How do you cover a greasy patch of protein when its rim is charged? That is the problem posed by this site on ribosomal RNA large subunit methyltransferase H from Alphaproteobacteria. A binder has to bury aromatic and aliphatic side chains while accommodating the acids and arginines around them.

Here is the target: MRLHIIAVGKGRTSPEATLTSAWLARLPAGGELSEIDSKLPAGTARCDDEAARILKHVPSDAALVAFDPKGRDCSSEELANLLSLWQDEGRSRACFAIGGADGHGAAVLARADKTLSFGRAIWPHMLFRAMVAEQLYRATAILSGHPYHRPS

And here is our starting minibinder, 91 residues long: SNPEDDAFIRNFFELLLSFLNGMRIFFQEEGDDEKARELIFRVVDDMFPQFVSYLGEENAEKLRDVIKENALDEDFKYIANEAFEEAFANR

This is the structural model for those sequences.
Amino acid sequence: MRLHIIAVGKGRTSPEATLTSAWLARLPAGGELSEIDSKLPAGTARCDDEAARILKHVPSDAALVAFDPKGRDCSSEELANLLSLWQDEGRSRACFAIGGADGHGAAVLARADKTLSFGRAIWPHMLFRAMVAEQLYRATAILSGHPYHRPS
Amino acid sequence: SNPEDDAFIRNFFELLLSFLNGMRIFFQEEGDDEKARELIFRVVDDMFPQFVSYLGEENAEKLRDVIKENALDEDFKYIANEAFEEAFANR
């Protein structure tokens, strides 16, 4: 099953962007990053536009995770279990949406199969992309038994 | 201290230390210890204000120093977690 990060905001060349790409390249079925950039001013209209643009990257048979501070906490083992479940259901891919400064629009939250958080801390945006990519790699390592993930 | 604040702080450091360990493993597998050190130090320095906010200045400095001194150690996550627990207990 392919894994696809869909992030609001255009990233610049940075060490965090390099790490994001490097972990996505290590995914067994391959990984993809798509960047969303709305030109609308901050507010509900921008959130709605960002949500619509995110959903254009999400096939009807894909799983969708929305990252949101109000989402559920999820361990690396729980994330691995979700990926296994969706592969067994025949999902074409799993998509991972990272919202902009105003959070996710309602259309993304309504479509999401899961709404997850990486805790309630505010992470720098480019660091957070790299953290998501690392967690996706870690989840695939758990499923394959790769020593990258060692249970505590 | 507030149990919700304690859970928040523990989660923050669990996520951050797991990520730093992932960077160490990635770059050591690439044979690039210098890049691993450079990036771990950069992330820790960028996040240091949060260390101070959550642990106080003295405890934050102790944790940062242990992370930096052990950034390339195979037992990095264990060493860093032990330093976190000590810093957290001494708030």

Every structure and outcome here comes from computational prediction, with nothing measured at the bench.

The binder's first helix runs from the target loop carrying R120 and W123 across to target W23 and R26. Its second helix lies against target P15, E16, P124 and L127. Each variant makes substitutions in the best design so far and is compared with it.

We begin with D5R and F8D, early in the first helix, and the variant scores above the start. Position 5 has no lasting target contact either way. The phenylalanine rested against target R120 and A121; the aspartate stays beside R120, a plausible charge partner, though it also nears acidic target D73. Either substitution could be responsible, and both carry forward.

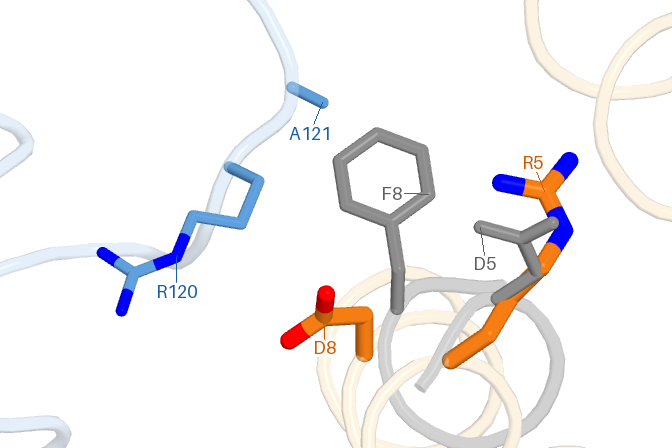
F8D and D5R with target R120 and A121, showing old side chains in gray, new ones in orange and target residues in blue. These views use one predicted model apiece and draw its polar contacts as dashes; the text counts only contacts that most of the models share.

I25L with R42A is predicted to weaken binding. Leucine still meets target Y148, and alanine, on the second helix, still meets target P15. Alanine offers less surface, but the contacts do not really explain the decline.

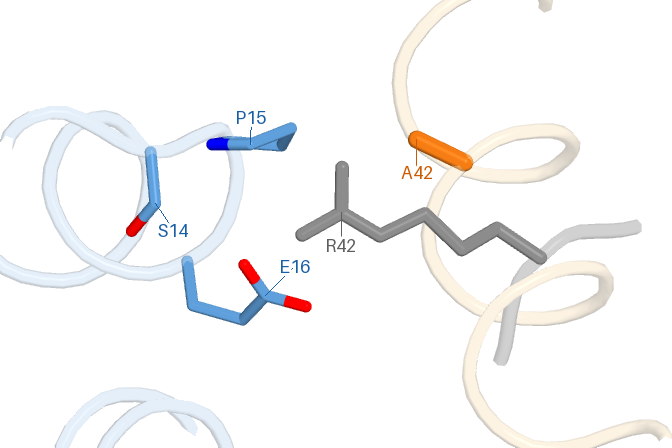
R42A beside target S14, P15 and E16.

Now take L15D and F26D, which together score far below the best design so far. Binder L15 lay against target F118 and W123, which aspartate only grazes. Binder F26 covered target L19, A22 and R26, and its replacement just pairs with R26, while binder E29 loses its own salt bridge there. One ion pair probably cannot repay so much lost nonpolar contact.

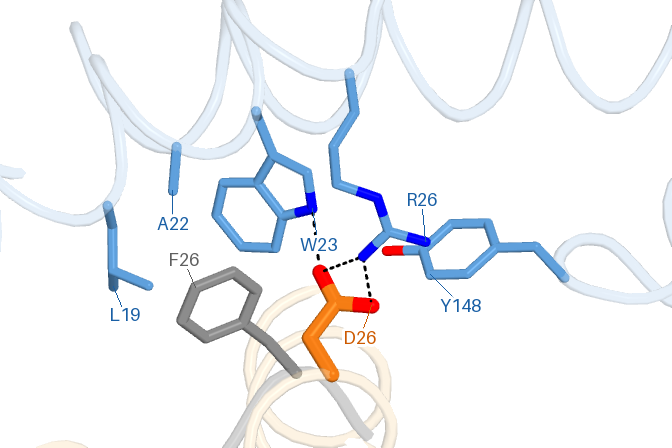
F26D among target L19, A22, W23, R26 and Y148.

On the second helix, R42H and D46L are predicted to strengthen binding. Histidine keeps the contact with target P15 and adds a hydrogen bond to target E16. The old aspartate sat close to that same glutamate, whereas leucine settles against target P124 and L127. Trading repulsion for burial looks sensible, though the histidine may share the credit. We keep both.

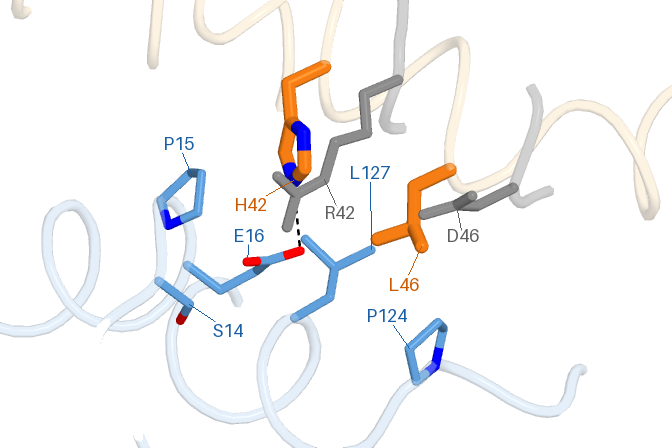
R42H and D46L facing target P15, E16, P124 and L127.

The variant with L16V and L39A scores below this new best. Both side chains shrink. Valine still reaches target W123, but alanine gives up the second helix's contact from position 39 to target P15 and L19, which may be the greater cost.

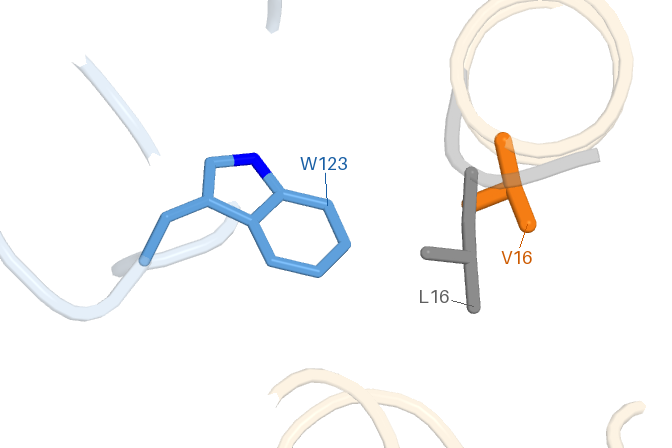
L16V next to target W123.

With G22V and L39W, predicted binding weakens sharply. Binder G22, in the first helix, only brushed target W23, E134, R138 and Y148; valine presses into that surface, and binder S18 loses a backbone hydrogen bond to R138. Tryptophan adds target E16 to the leucine's partners. The extra bulk may be prying the surfaces apart.

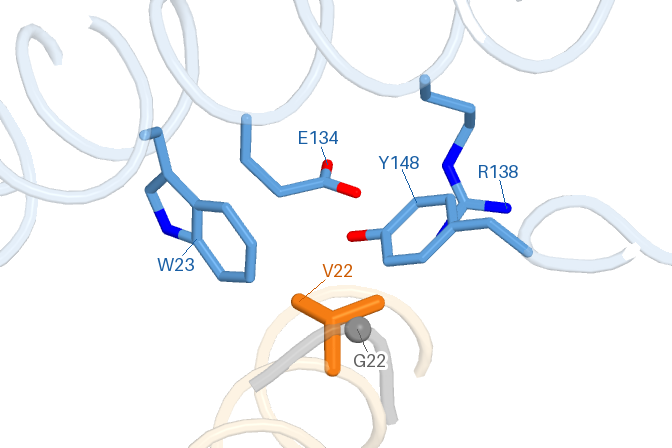
G22V amid target W23, E134, R138 and Y148.

Combine G22W with F26E, and the variant scores far below the best design so far. Tryptophan reaches target E134, R138, Y148 and H149, and again binder S18 loses its hydrogen bond. Glutamate forms a salt bridge with target R26 but abandons the phenylalanine's contacts with target A22, W23 and Y137. Crowding and lost burial could both contribute.

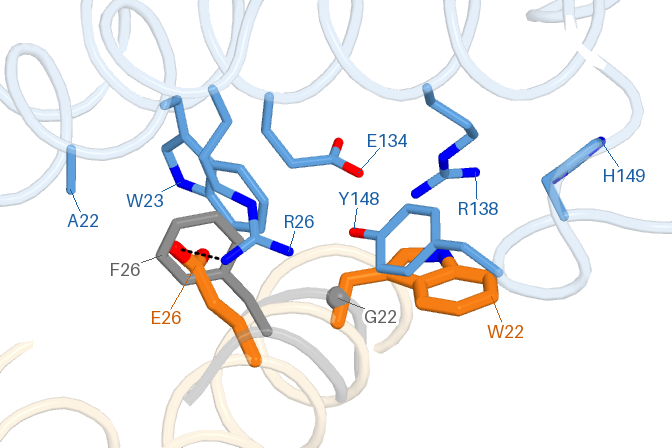
F26E and G22W, with target residues including W23, R26, R138 and Y148.

L16K and L46M are predicted to weaken binding greatly. Lysine remains against target W123, placing a charge where leucine offered only hydrocarbon. Methionine keeps target P124 but exchanges L127 for E16. Binder E4 and D8 also lose contacts with target R120, so the cause is hard to localize.

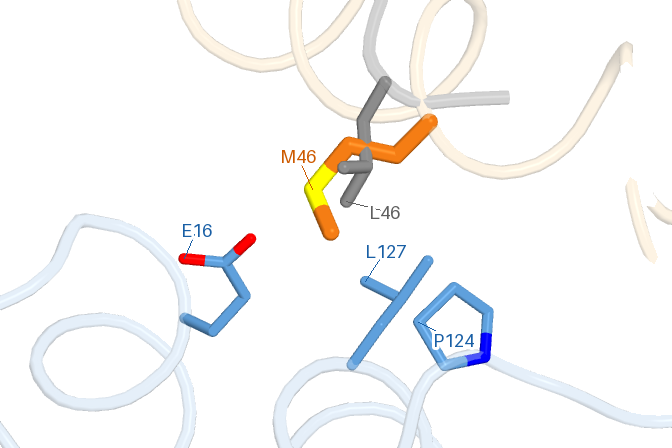
L46M near target E16, P124 and L127.

Next come L15R and M23I in the first helix, and this variant scores above the best design so far. Arginine preserves the leucine's contacts with target F118 and W123, while adding a salt bridge to target D73 and a hydrogen bond to the backbone of target C74. A long chain with a charged tip seems suited to this border. Isoleucine, like methionine, touches target L19 and W23, and binder N11 gains a hydrogen bond to D73. Both substitutions stay.

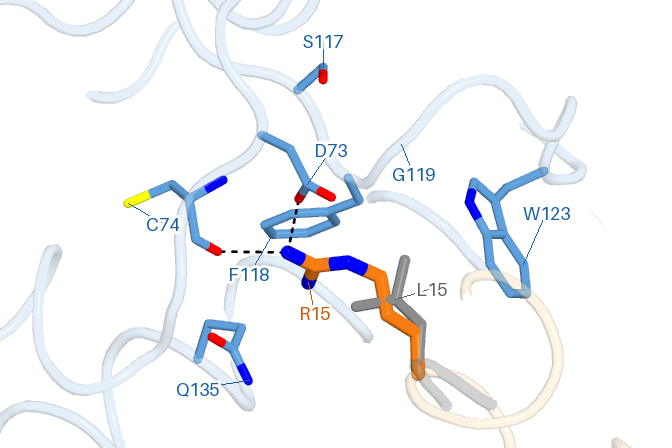
L15R with its target neighbors, including D73, C74, F118 and W123.

Pairing G22I with M47L weakens predicted binding. On the second helix, leucine retains the methionine's partners, target W123, P124 and L127. Isoleucine pushes against the surface that glycine skimmed, and binder I25 comes off target Y148. Crowding is again a reasonable suspicion.

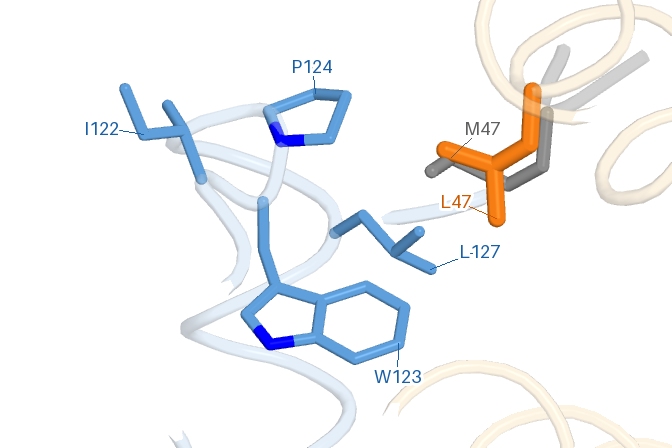
M47L against target I122, W123, P124 and L127.

E4R with L16Q scores about level, so we keep neither. Near the binder's N terminus, a salt bridge to target R120 becomes an encounter between positive charges, while glutamine largely withdraws from target W123. Both changes look costly, yet apparently neither original contact is essential.

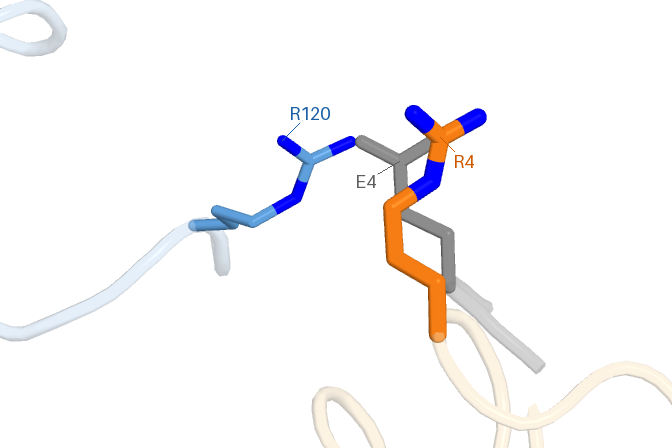
E4R alongside target R120.

N11Q and R15I leave predicted binding essentially unchanged and are not carried forward. Isoleucine retains only target W123 from the arginine's network. Glutamine keeps the asparagine's hydrogen bond to target D73 and also reaches target G119 and the backbone of R120, which might compensate.

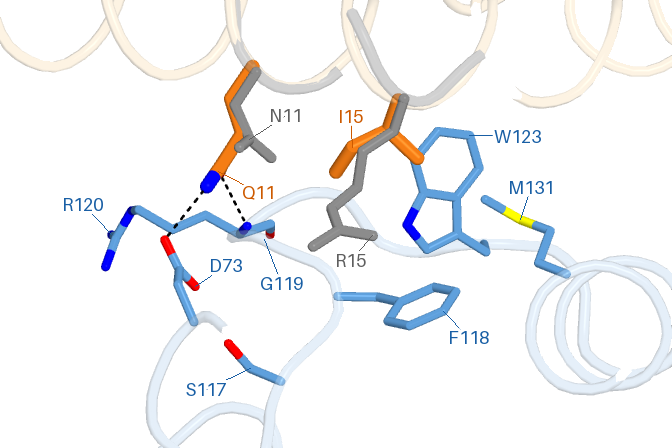
R15I and N11Q by target D73, F118, G119, R120 and W123.

R15L together with F26K scores far below the best design so far. Leucine gives up the polar links to target D73 and C74, though it served in earlier leading designs. Lysine still lies along target A22 and W23, but loses Y137 and brings positive charge up to target R26. That makes position 26 the likelier culprit.

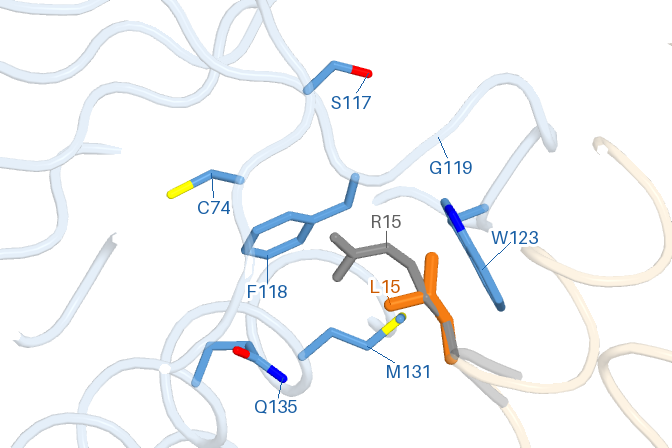
R15L near target C74, F118, W123 and M131.

For R15I with I25R, predicted binding hardly moves, and the best design so far stands. Isoleucine holds target F118 and W123 without the salt bridge to D73. The new arginine stays against target Y148 and hydrogen bonds to the target backbone at P147 and Y148, perhaps balancing that loss.

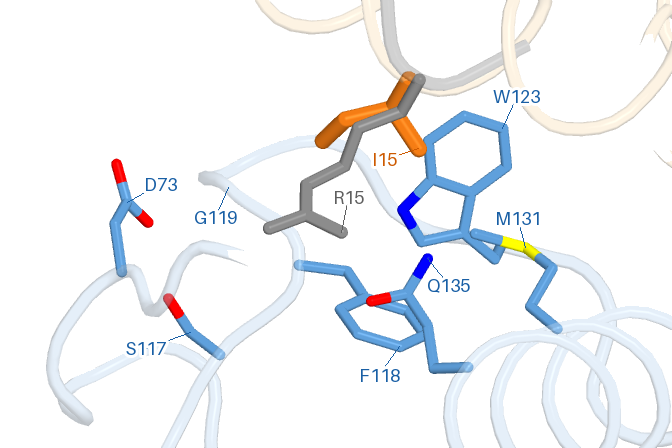
R15I with target D73, F118, W123 and neighboring residues.

F19L and G22V, midway along the first helix, are predicted to weaken binding. The phenylalanine spanned target L19, W23, L127, A130, M131 and E134; leucine reaches only W23. Valine meets target W23 and E134, while binder I25 again loses target Y148. The variant seems to underfill one space and overfill the next.

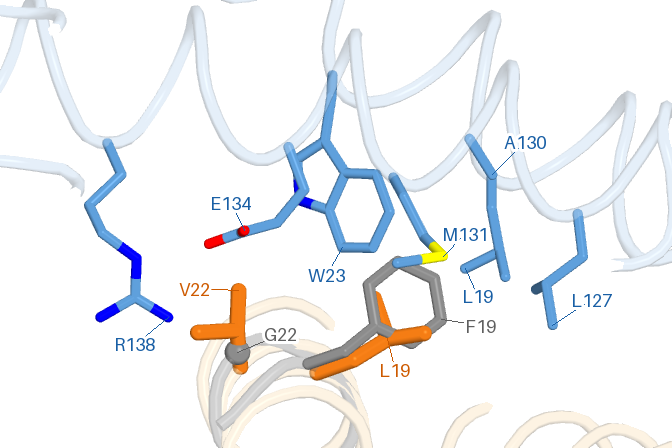
F19L and G22V opposite target L19, W23, L127, M131 and E134.

D8E plus L46F scores about the same as the best design so far, and is set aside. Glutamate still touches target R120 but lacks the salt bridge that aspartate makes by this stage. Phenylalanine keeps target P124 and lets go of L127. Each preserves its position's chemical character, which may be enough.

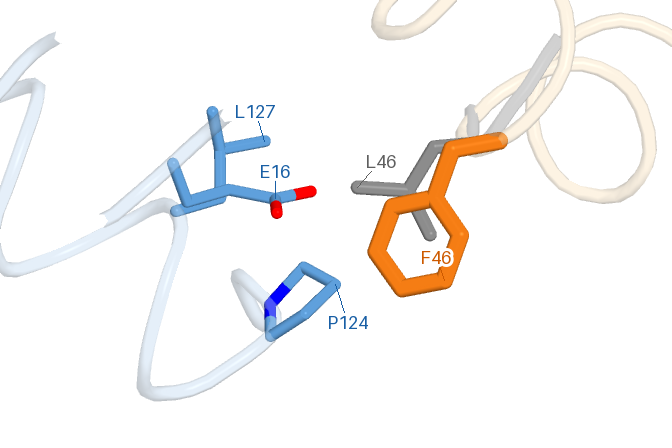
L46F beside target E16, P124 and L127.

E30R and V43M make little difference to predicted binding, and neither is retained. At the end of the first helix, arginine replaces a salt bridge to target R26 with a like charge. On the second, methionine meets target P15 and E16 where valine met L127. Water may screen the reversed charge, but the contacts leave this tolerance unexplained.

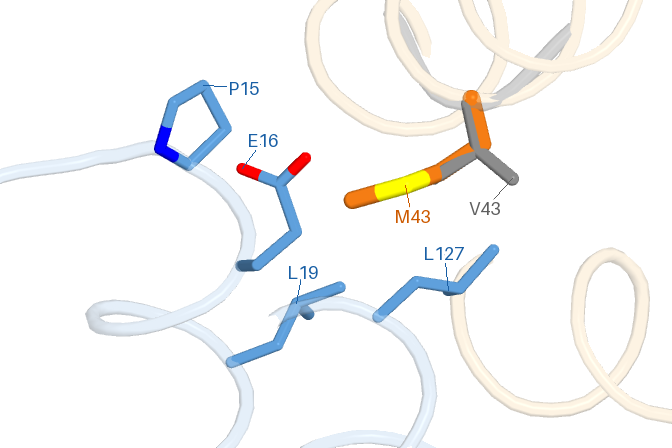
V43M among target P15, E16, L19 and L127.

E4L with R15V scores on a par with the best design so far, which stays in place. Leucine swaps the salt bridge to target R120 for nonpolar contact with R120 and A121. Valine keeps only target W123, and binder N11 shifts its hydrogen bond from target D73 to the backbone of F118. The arginine's network again appears replaceable.

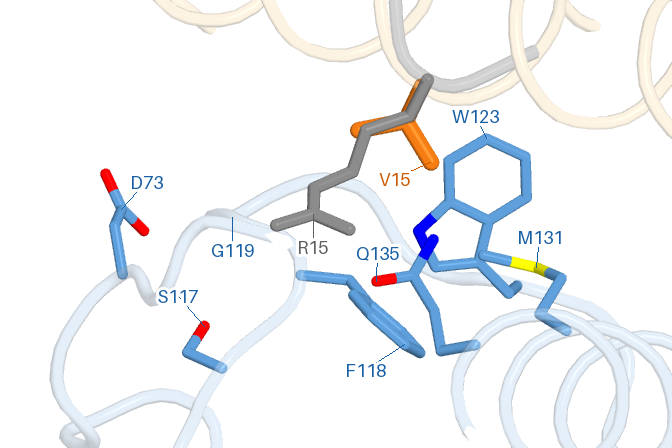
R15V facing target D73, F118, W123 and M131.

The best design overall therefore carries D5R, F8D, L15R, M23I, R42H and D46L. It scores far above the start, and its interface is modelled with confidence.

Here is its sequence: SNPERDADIRNFFERLLSFLNGIRIFFQEEGDDEKARELIFHVVDLMFPQFVSYLGEENAEKLRDVIKENALDEDFKYIANEAFEEAFANR

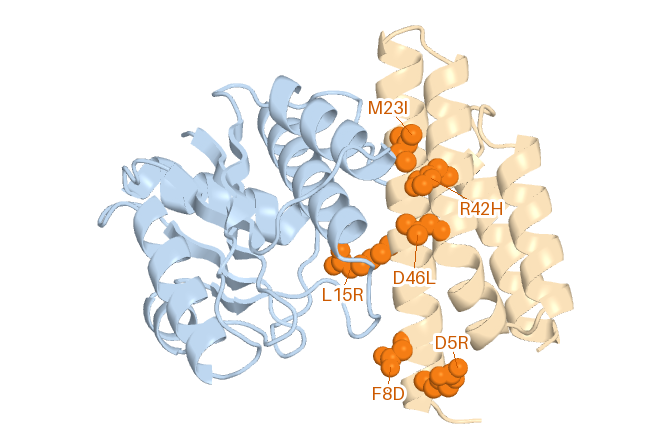
The final complex, with the target in pale blue, the binder in pale orange and side chains that differ from the start as orange spheres.

So what does this target want? Because substitutions came in pairs, what we say about single positions is inference. The predictions favor a nonpolar center built on binder F19, between the target helices, and binder F26, over target A22, W23 and Y137, with glycine between them at 22. Binder F12 and M47 cover target W123, and leucine at 39 fits target P15 and L19. They also favor a hydrophobic side chain over an acid at binder position 46, near target E16, accompanied by histidine at 42.

At binder position 15, arginine reaches both target W123 and D73, although isoleucine and valine appear in variants that do about as well. The salt bridges from binder positions 4, 8 and 30 look negotiable. What the predictions disfavor are variants with bulk at 22, charge at 26, a smaller side chain at 19, alanine or tryptophan at 39, or aspartate at 15 or lysine at 16 beside target W123.